The target is an ATP-binding region ATPase domain protein from Natranaerobiales.

Target sequence: MTARWKRIKGLMDELITNSFKAGATVLESKIMDEDDKHIVYVKDNGKGMSEEKLEQAKKLLDQPRRDELEEYYGELAGRTAKNSGLSIVGMMVDEFEIKSEKGQGTEIKLIIYKED

Starting nanobody, numbered sequentially like the target: QVQLQESGGGTVQPGGSLKLSCSAAPESVGLINTKGWFRQAPGQEREFVAGIILKYGSTYYADSVKGRFTISRDNAMNAVYLQMNSVKAEDTAVYYCAATRSRIISTLPSDFDYWGQGTQVTVSS

Co-folded model of the target and the binder:
């Protein structure tokens, strides 16, 4: 399993964990391999977030990408469950989309562009 | 401080074409991840039109303009364009250029940090 795929698996594991912590009983997930990017997607029926919590989640995700961590994150994902996962997720992706409303669940899309 | 300036607005007949431009001061280069266009018709809230990821050139559109409008960039000129084709009366609005430093892909005005003053587009017979 390449470092890229270990990282993608780790990202999926983190998002799934967050969904179940939010009380989700149903989770829909996709990993998409497109010509220029990978997409990791999770939608859940959990508690969702208030506007305030959603803004905090956006801040945690909005980190500069850290390519030097790609090799290690794929192998270490899931072993440091105590640490903030969204901040680490943010460092591993190029773009993110997040939608959440209290009582309606959460939808997260992570985008990792392939190198030219 | 990022300053955005729109141009290219005006009056156009239904079915016609118009190209909007959005420029930014050179000192803002490299801090902006996404630029986009929003519009506001009288009595309506600002609505998303199109967005572009500056580094990668990836684009996304509101359903109401998909296939008719094209967003593009010229990173050397620090500019973004909106090509409006097959315009309709419902496209009449003030068009705003917007930008964000966040890596979020969003259609919500609240996720964009910087805004231009707006340029009027009027579609009339």
């Amino acid at each position: 399993m390449t470092a890229r795929w270990k990282r993608i698996k780790g990202l999926m594991d983190e998002l799934i964990t967050n969904s179940f912590k939010a009380g989700a009983t149903v989770l829909e997930s996709k990993i998409m391999d497109e010509d220029d990017k990978h997409i990791v997607y999770v939608k859940d029926n959990g508690k969702g977030m208030s506007e305030e919590k959603l803004e905090q989640a956006k801040k945690l995700l909005d980190q500069p990408r850290r390519d030097e961590l790609e090799e290690y994150y794929g192998e270490l994902a899931g072993r440091t469950a105590k640490n903030s996962g969204l901040s680490i997720v943010g460092m591993m992706v190029d773009e993110f989309e997040i939608k959440s409303e209290k009582g309606q669940g959460t939808e997260i899309k992570l985008i990792i562009y392939k190198e030219d | 401080q990022v300053q955005l300036q729109e141009s290219g607005g005006g009056t156009v007949q239904p079915g016609g074409s118009l190209k909007l431009s959005c420029s930014a001061a050179p000192e803002s280069v490299g801090l902006i991840n996404t630029k986009g266009w929003f519009r506001q018709a009288p009595g309506q809230e600002r609505e998303f039109v199109a967005g572009i990821i500056l580094k990668y050139g990836s684009t996304y559109y509101a359903d109401s303009v998909k296939g008719r409008f094209t967003i593009s960039r010229d990173n050397a000129m620090n500019a973004v364009y909106l090509q409006m084709n097959s315009v309709k009366a419902e496209d009449t609005a003030v068009y705003y250029c917007a930008a964000t430093r966040s890596r979020i892909i969003s259609t919500l005005p609240s996720d964009f940090d910087y805004w231009g003053q707006g340029t009027q587009v009027t579609v009339s017979s």

All structures and binding outcomes here are computational predictions, and none has been measured.

## Mutant 1

We begin with three changes to the binder: S58Y, S102N and D111Y. In CDR2, S58 hydrogen-bonds to the target's Y113 and rests against it. In CDR3, S102 hydrogen-bonds to target D62, while D111 forms a salt bridge with target K58, close to the like-charged E55.

Predicted binding is greatly reduced. The mutant has no reliable docked position, so we cannot inspect its contacts. Added bulk or the missing charge pair could be responsible.

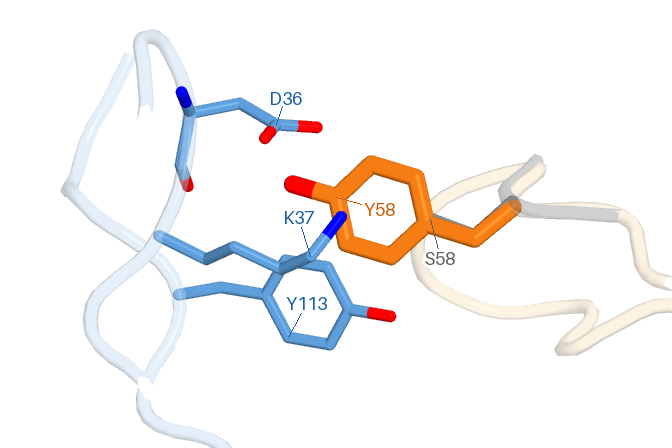
S58Y overlaid on the earlier pose near target D36, K37 and Y113, with the old side chain gray, the new one orange and target residues blue. The close-ups each come from a single predicted structure, whose polar contacts are dashed; the text follows the consensus of the predictions, so the two can differ.

## Mutant 2

Now take Y56T and R103T. The binder's Y56 lies against target D94 and Y113, hydrogen-bonding to D94. Its R103 hydrogen-bonds to the target backbone at L61, Q63, G90, V93 and D94, while its own backbone bonds to D62 and F96.

This ranks far below the incumbent, our best design so far, and its placement is uncertain. Threonine is probably too short to reach the carbonyls that arginine engages, although the loss of the tyrosine may also count.

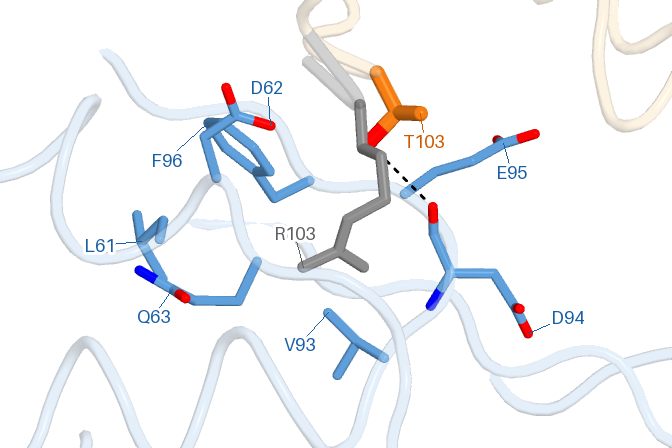
R103T among target L61, D62, Q63, V93, D94 and F96.

## Mutant 3

Here the changes are Y56P, S102I and D111S. They replace the binder's contacts with target D94 and Y113, D62, and K58, respectively.

The modelled interface deteriorates sharply, and no dependable pose emerges. Proline restricts the backbone, isoleucine has no hydroxyl to offer, and serine has no charge. Any of these could contribute.

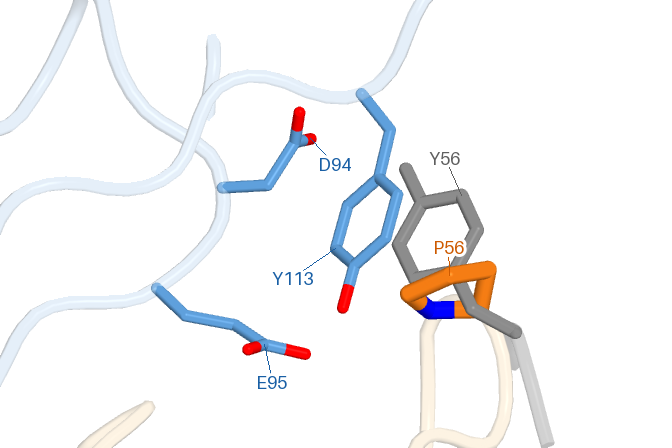
Y56P beside target D94, E95 and Y113.

## Mutant 4

Next come I105L and D111I. The binder's I105 leans on target E95 and pairs backbone to backbone with F96, in a target strand. D111 supplies the salt bridge to target K58.

Again the mutant ranks much lower, without a trustworthy pose. Isoleucine branches near the backbone and favors an extended strand more than leucine does, so the pairing may suffer. The lost salt bridge is an equally plausible cause.

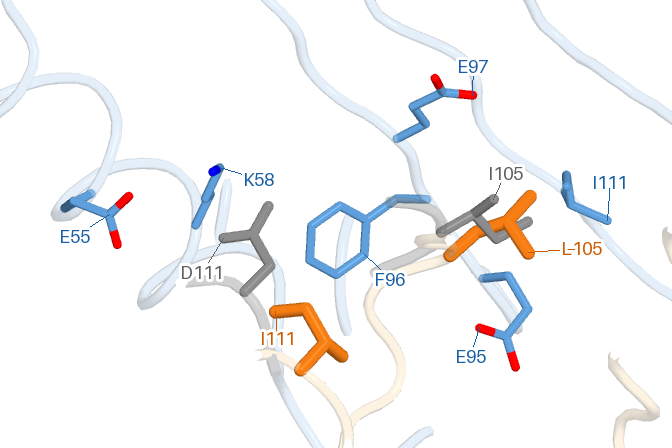
I105L and D111I with target E55, K58, E95, F96, E97 and I111.

## Mutant 5

Consider S58M, R103V and I105Y. Binder S58 touches target Y113, while R103 and I105 both hydrogen-bond to the backbone of target F96.

Predicted binding falls steeply, and the docking is unresolved. Valine could keep the backbone pairing in principle, but it cannot replace arginine's long, charged reach. We cannot separate that from the bulk added at the other positions.

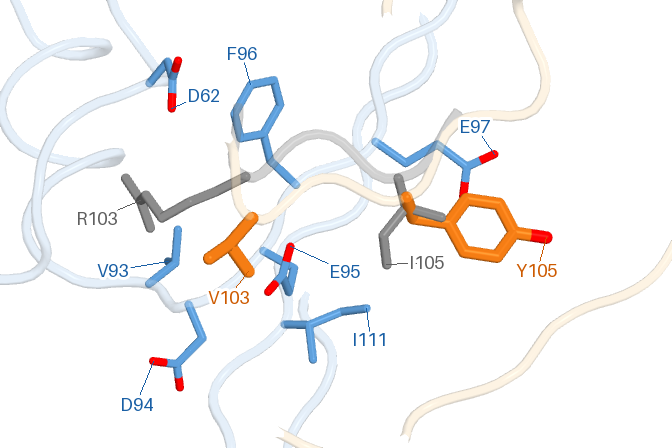
R103V and I105Y overlaid on the earlier pose, near target D62, D94, E95, F96 and E97.

## Mutant 6

This mutant carries S102T and I104V, adding a methyl group at one position and removing one at the other. Binder S102 bonds to target D62, and I104 nestles against target K58 and F96.

It ranks far lower, with no well-defined complex. Valine may leave a gap, or threonine may crowd its neighbors, but we have no contacts to explain so large an effect.

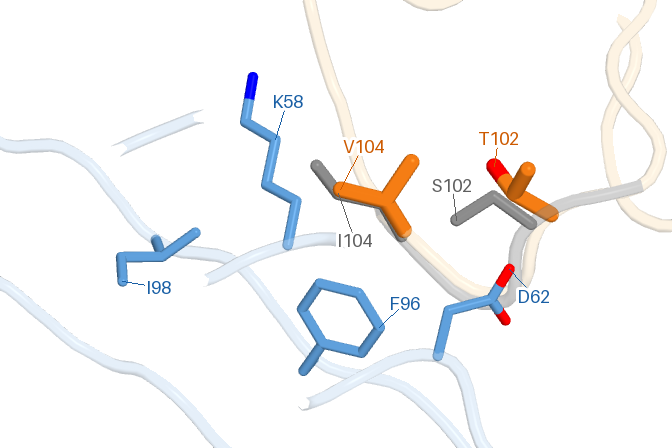
I104V and S102T beside target K58, D62, F96 and I98.

## Mutant 7

Now we try N33H and Y56R. The binder's N33, in CDR1, has no steady target contact. Y56 touches target D94 and Y113 and hydrogen-bonds to D94.

Predicted binding is improved, and both changes enter the new incumbent. H33 rests against target E95 and hydrogen-bonds to it. R56 keeps the contact with Y113 but gives up D94. Elsewhere, binder I105 gains contact with target E97, and binder S58 loses its hydrogen bond to Y113.

Histidine seems to reach a partner that asparagine misses, and arginine may suit this acidic neighborhood. Since they arrive together, neither gets sole credit.

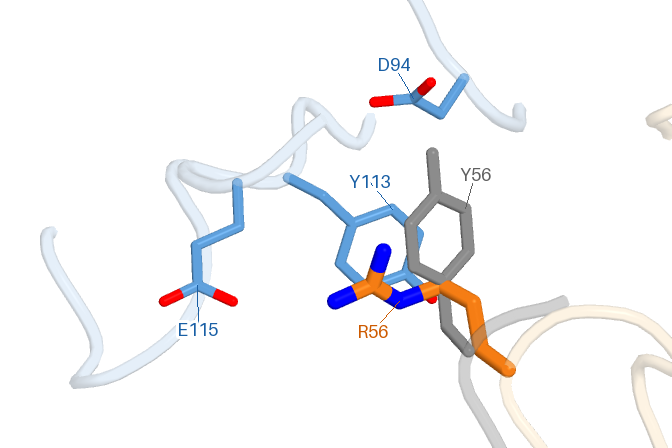
Y56R near target D94, Y113 and E115.

## Mutant 8

On that background, we make R56K, R103Y and I105Q. Binder R56 lies against target Y113. R103 holds its backbone hydrogen bonds and now a salt bridge to target D62, while I105 touches target E95 and E97 and pairs with F96.

The modelled interface deteriorates badly, leaving the binding position in doubt. A rigid, neutral tyrosine seems a poor substitute for a flexible cation among carbonyl oxygens, though the other changes may share the blame.

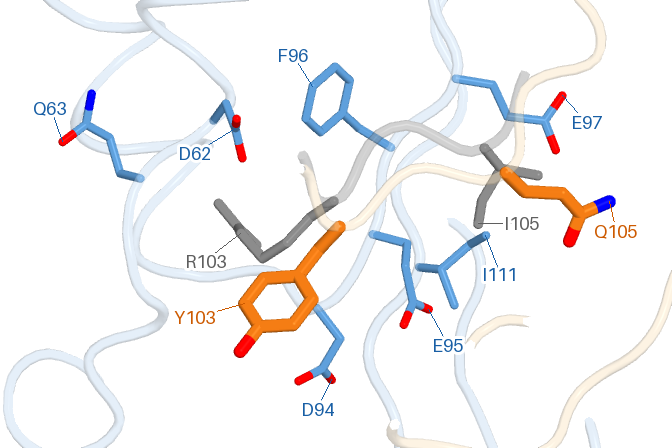
R103Y and I105Q overlaid on the earlier pose, near target D62, Q63, D94, E95, F96 and E97.

## Mutant 9

Next are R103K and I104L. Binder R103 reaches the target backbone around L61, Q63, G90, V93 and D94, and I104 sits against target K58 and F96.

Predicted binding is essentially unchanged, so the incumbent stays. K103 keeps the bonds to the Q63, G90 and V93 backbone, and its own backbone still bonds to D62 and F96. It loses the L61 and D94 hydrogen bonds and the D62 salt bridge, but lies along D94, E95 and F96. L104 touches the same partners as isoleucine. Preserving charge at one position and hydrophobic volume at the other appears sufficient here.

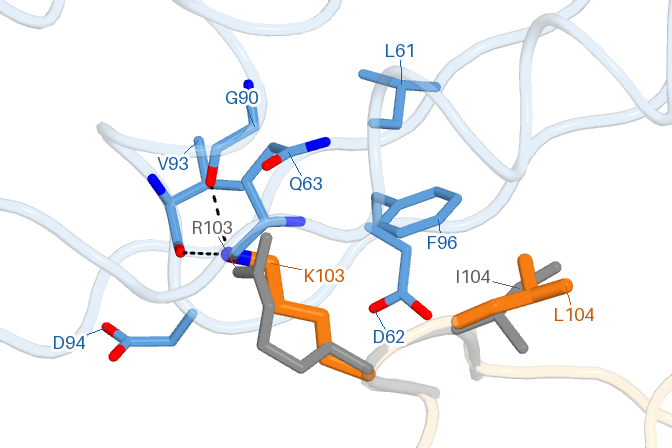
R103K and I104L with target L61, D62, Q63, G90, V93, D94 and F96.

## Mutant 10

Here we have H33N, R56F and I105H. Binder H33 hydrogen-bonds to target E95, R56 touches Y113, and I105 contacts E95, F96 and E97.

The mutant ranks well below the incumbent. N33 only grazes E95. F56 lies against D94 and Y113, and binder S58 also meets Y113. H105 keeps the F96 pairing and E95 contact but trades E97 for target I111. The added contacts apparently fail to offset the lost hydrogen bond and positive charge, although histidine may also fit poorly at 105.

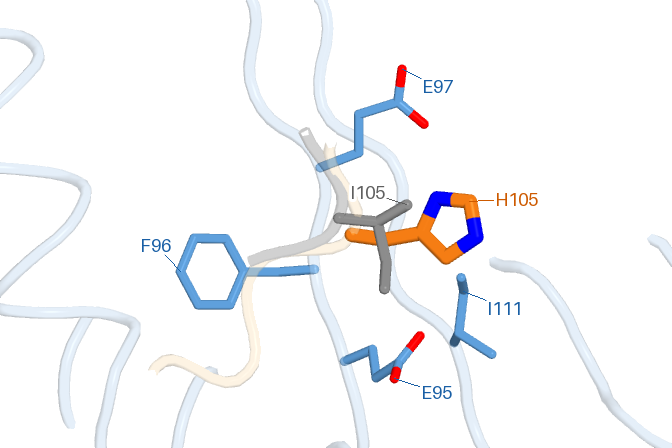
I105H beside target E95, F96, E97 and I111.

## Mutant 11

Now look at R103S and I104V. Binder R103 ties together the target backbone near Q63, G90 and V93, while I104 contacts target K58 and F96.

Predicted binding is strongly reduced. S103 bonds to D62 and still pairs with F96, but the more distant backbone bonds disappear. V104 touches F96 and no longer reaches K58. Binder S102 also loses its D62 bond, and I105 its E97 contact. The likely lesson is that backbone pairing alone is insufficient without side chains long enough to fill the site.

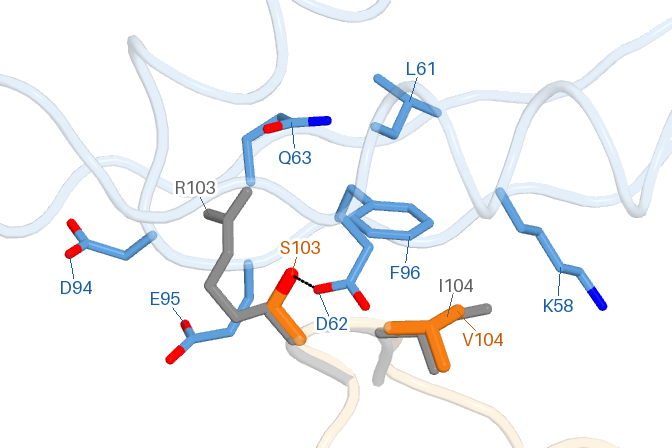
R103S and I104V near target K58, L61, D62, Q63, D94 and F96.

## Mutant 12

This one combines K35M, G57A and R103K. Neither binder K35, in CDR1, nor G57, in CDR2, touches the target steadily. R103 makes its familiar backbone bonds and the salt bridge with target D62.

The modelled interface improves, and all three changes carry forward. K103 hydrogen-bonds to the target backbone at Q63, G90 and V93, keeps its backbone bonds to D62 and F96, and lies against D62, D94, E95 and F96. Binder I105 loses contact with E97.

M35 and A57 make no steady target contacts, so any benefit is probably indirect, perhaps through loop shape. Lysine gave no net gain alongside I104L, and the contacts do not tell us which change helps here.

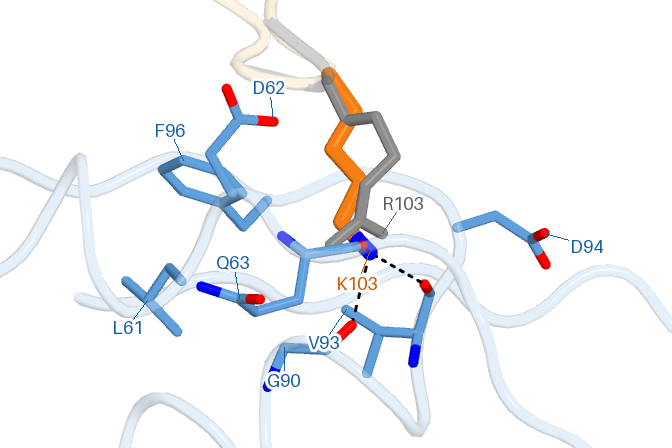
R103K among target L61, D62, Q63, G90, V93, D94 and F96.

## Mutant 13

From the new incumbent, we try I104V and I105S. Binder I104 touches target K58 and F96, and I105 rests on E95 while pairing with F96.

This ranks far lower and cannot be placed with confidence. Both changes remove hydrophobic surface, and serine is less inclined to form a strand, which could loosen this stretch of CDR3.

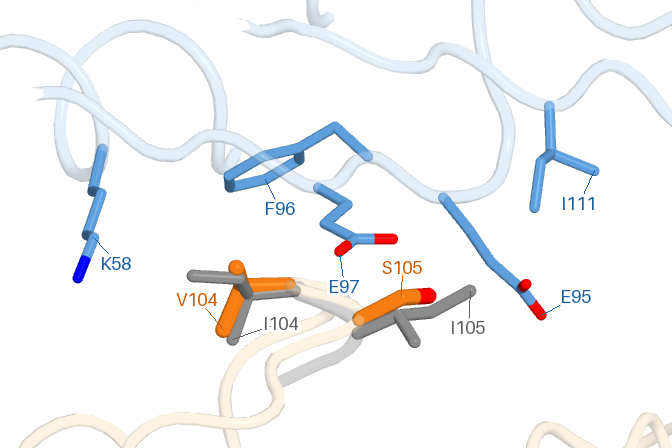
I105S and I104V with target K58, E95, F96, E97 and I111.

## Mutant 14

The changes now are I104L and D111F. Both original binder residues touch target K58: I104 also meets F96, while D111 makes the salt bridge, near target E55.

Predicted binding drops a long way, and the pose is uncertain. Leucine at 104 was tolerated in mutant 9, so suspicion falls on replacing aspartate with a bulky, neutral ring. The backgrounds differ, however, so this remains an inference.

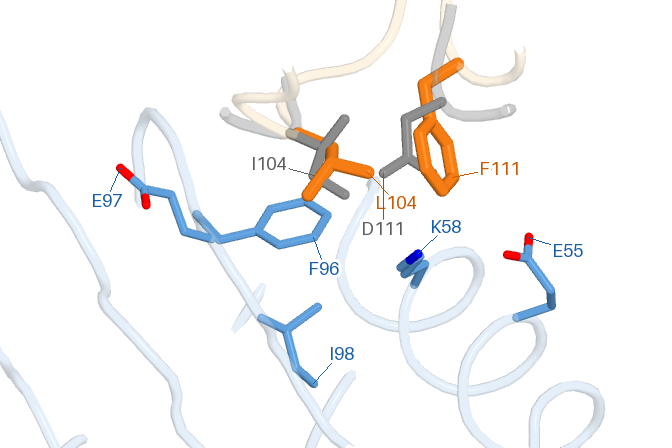
I104L and D111F near target E55, K58, F96, E97 and I98.

## Mutant 15

Take R56N and K103R. In the current incumbent, binder R56 rests on target Y113, hydrogen-bonds to the E115 backbone and forms a salt bridge with D116. K103 bonds to the target backbone at Q63, G90 and V93.

The mutant ranks lower. N56 hydrogen-bonds to Y113 but reaches neither E115 nor D116. R103 recovers the L61 and D94 bonds and the D62 salt bridge, and binder I105 regains E97. Those gains may not repay the loss of a long cation at 56, though arginine at 103 could itself carry a cost.

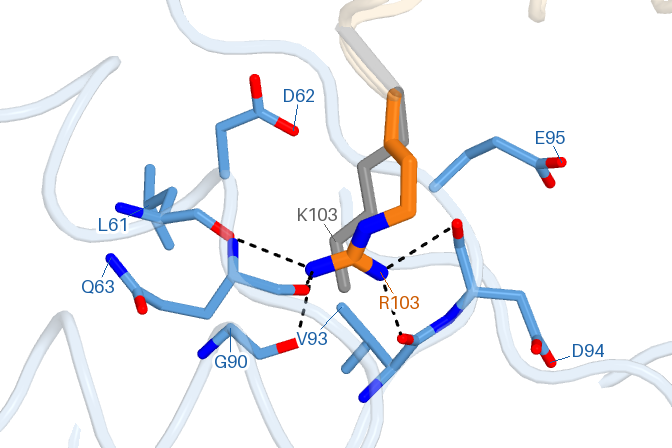
K103R with target L61, D62, Q63, G90, V93, D94 and E95.

## Mutant 16

Next we pair R56Y with I104A. Binder R56 engages target Y113, E115 and D116, and I104 covers K58 and F96.

The modelled interface deteriorates severely, with no settled pose. Tyrosine cannot make the D116 salt bridge, but it was compatible with docking in the starting design. That points tentatively to alanine leaving a hole beside target F96.

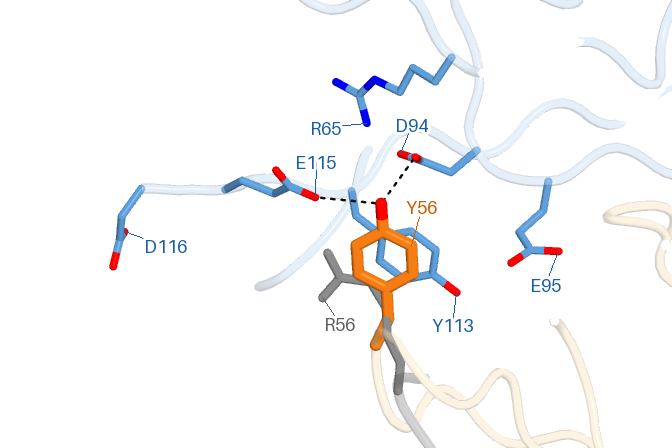
R56Y near target D94, Y113, E115 and D116.

## Mutant 17

Here the changes are S102G and K103R. Binder S102 hydrogen-bonds to target D62, and K103 reaches the backbone at Q63, G90 and V93.

Predicted binding is reduced. G102 scarcely meets D62. R103 bonds to the Q63, V93 and D94 backbone, misses G90, and lies against Q63, P64, R65 and D94. Binder I105 again touches E97. Glycine removes a hydrogen bond and may loosen the loop, but we cannot separate that from the return to arginine.

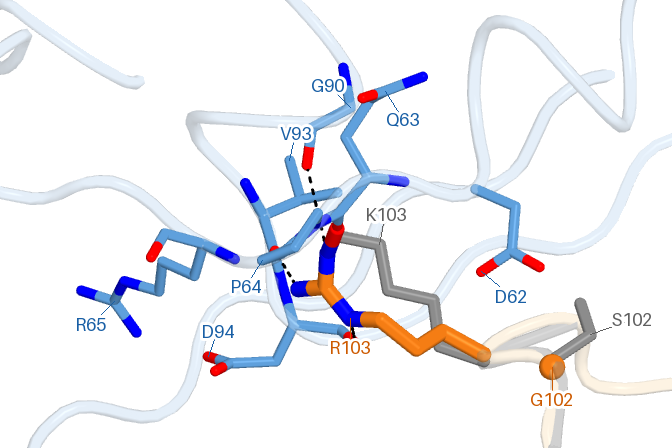
K103R and S102G among target D62, Q63, P64, R65, G90, V93 and D94.

## Mutant 18

Now consider R56I and S102R. Binder R56 contacts target Y113, E115 and D116, while S102 bonds to D62.

This ranks much lower than the incumbent. I56 keeps only the Y113 contact. R102 forms a salt bridge with target E55 and touches D62 without hydrogen-bonding to it. The new charge pair apparently cannot replace the polar interactions lost at both positions.

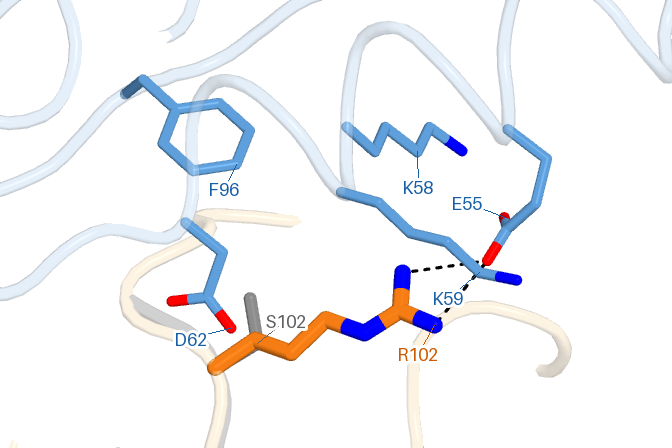
S102R near target E55, K58, K59, D62 and F96.

## What this target wants

The best design is mutant 12, which carries N33H, K35M, Y56R, G57A and R103K. It ranks far above the start, with a confidently predicted interface.

Final sequence: QVQLQESGGGTVQPGGSLKLSCSAAPESVGLIHTMGWFRQAPGQEREFVAGIILKRASTYYADSVKGRFTISRDNAMNAVYLQMNSVKAEDTAVYYCAATRSKIISTLPSDFDYWGQGTQVTVSS

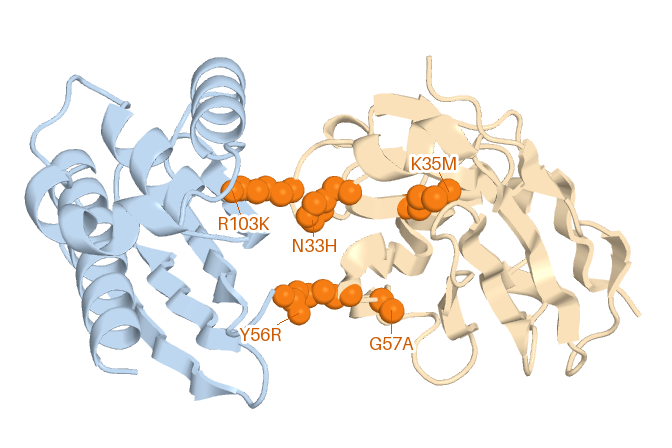
The final complex, with the target pale blue, the binder pale orange and side chains that differ from the start as orange spheres.

The predictions favor a CDR3 that pairs with the target strand at F96 through the backbone of binder positions 103 and 105. Position 103 calls for a long cation, lysine or arginine, reaching the target backbone around Q63, G90 and V93. Beside it, they favor a small hydrogen-bonding serine at 102 for target D62, isoleucine or possibly leucine at 104 against target K58 and F96, and isoleucine at 105 against E95. Binder D111 supplies the opposite charge to target K58.

Outside CDR3, the favored design brings H33 and I53 to target E95. Its R56 lies against target Y113 and reaches the E115 backbone, and binder K55 and R56 both form salt bridges with target D116.

The predictions argue against short or neutral residues at 103, smaller ones at 104, and replacing S102, I105 or D111. They also discourage giving up R56 once it reaches D116. Every mutant combines changes, so these preferences are inferred from patterns and remain untested one position at a time.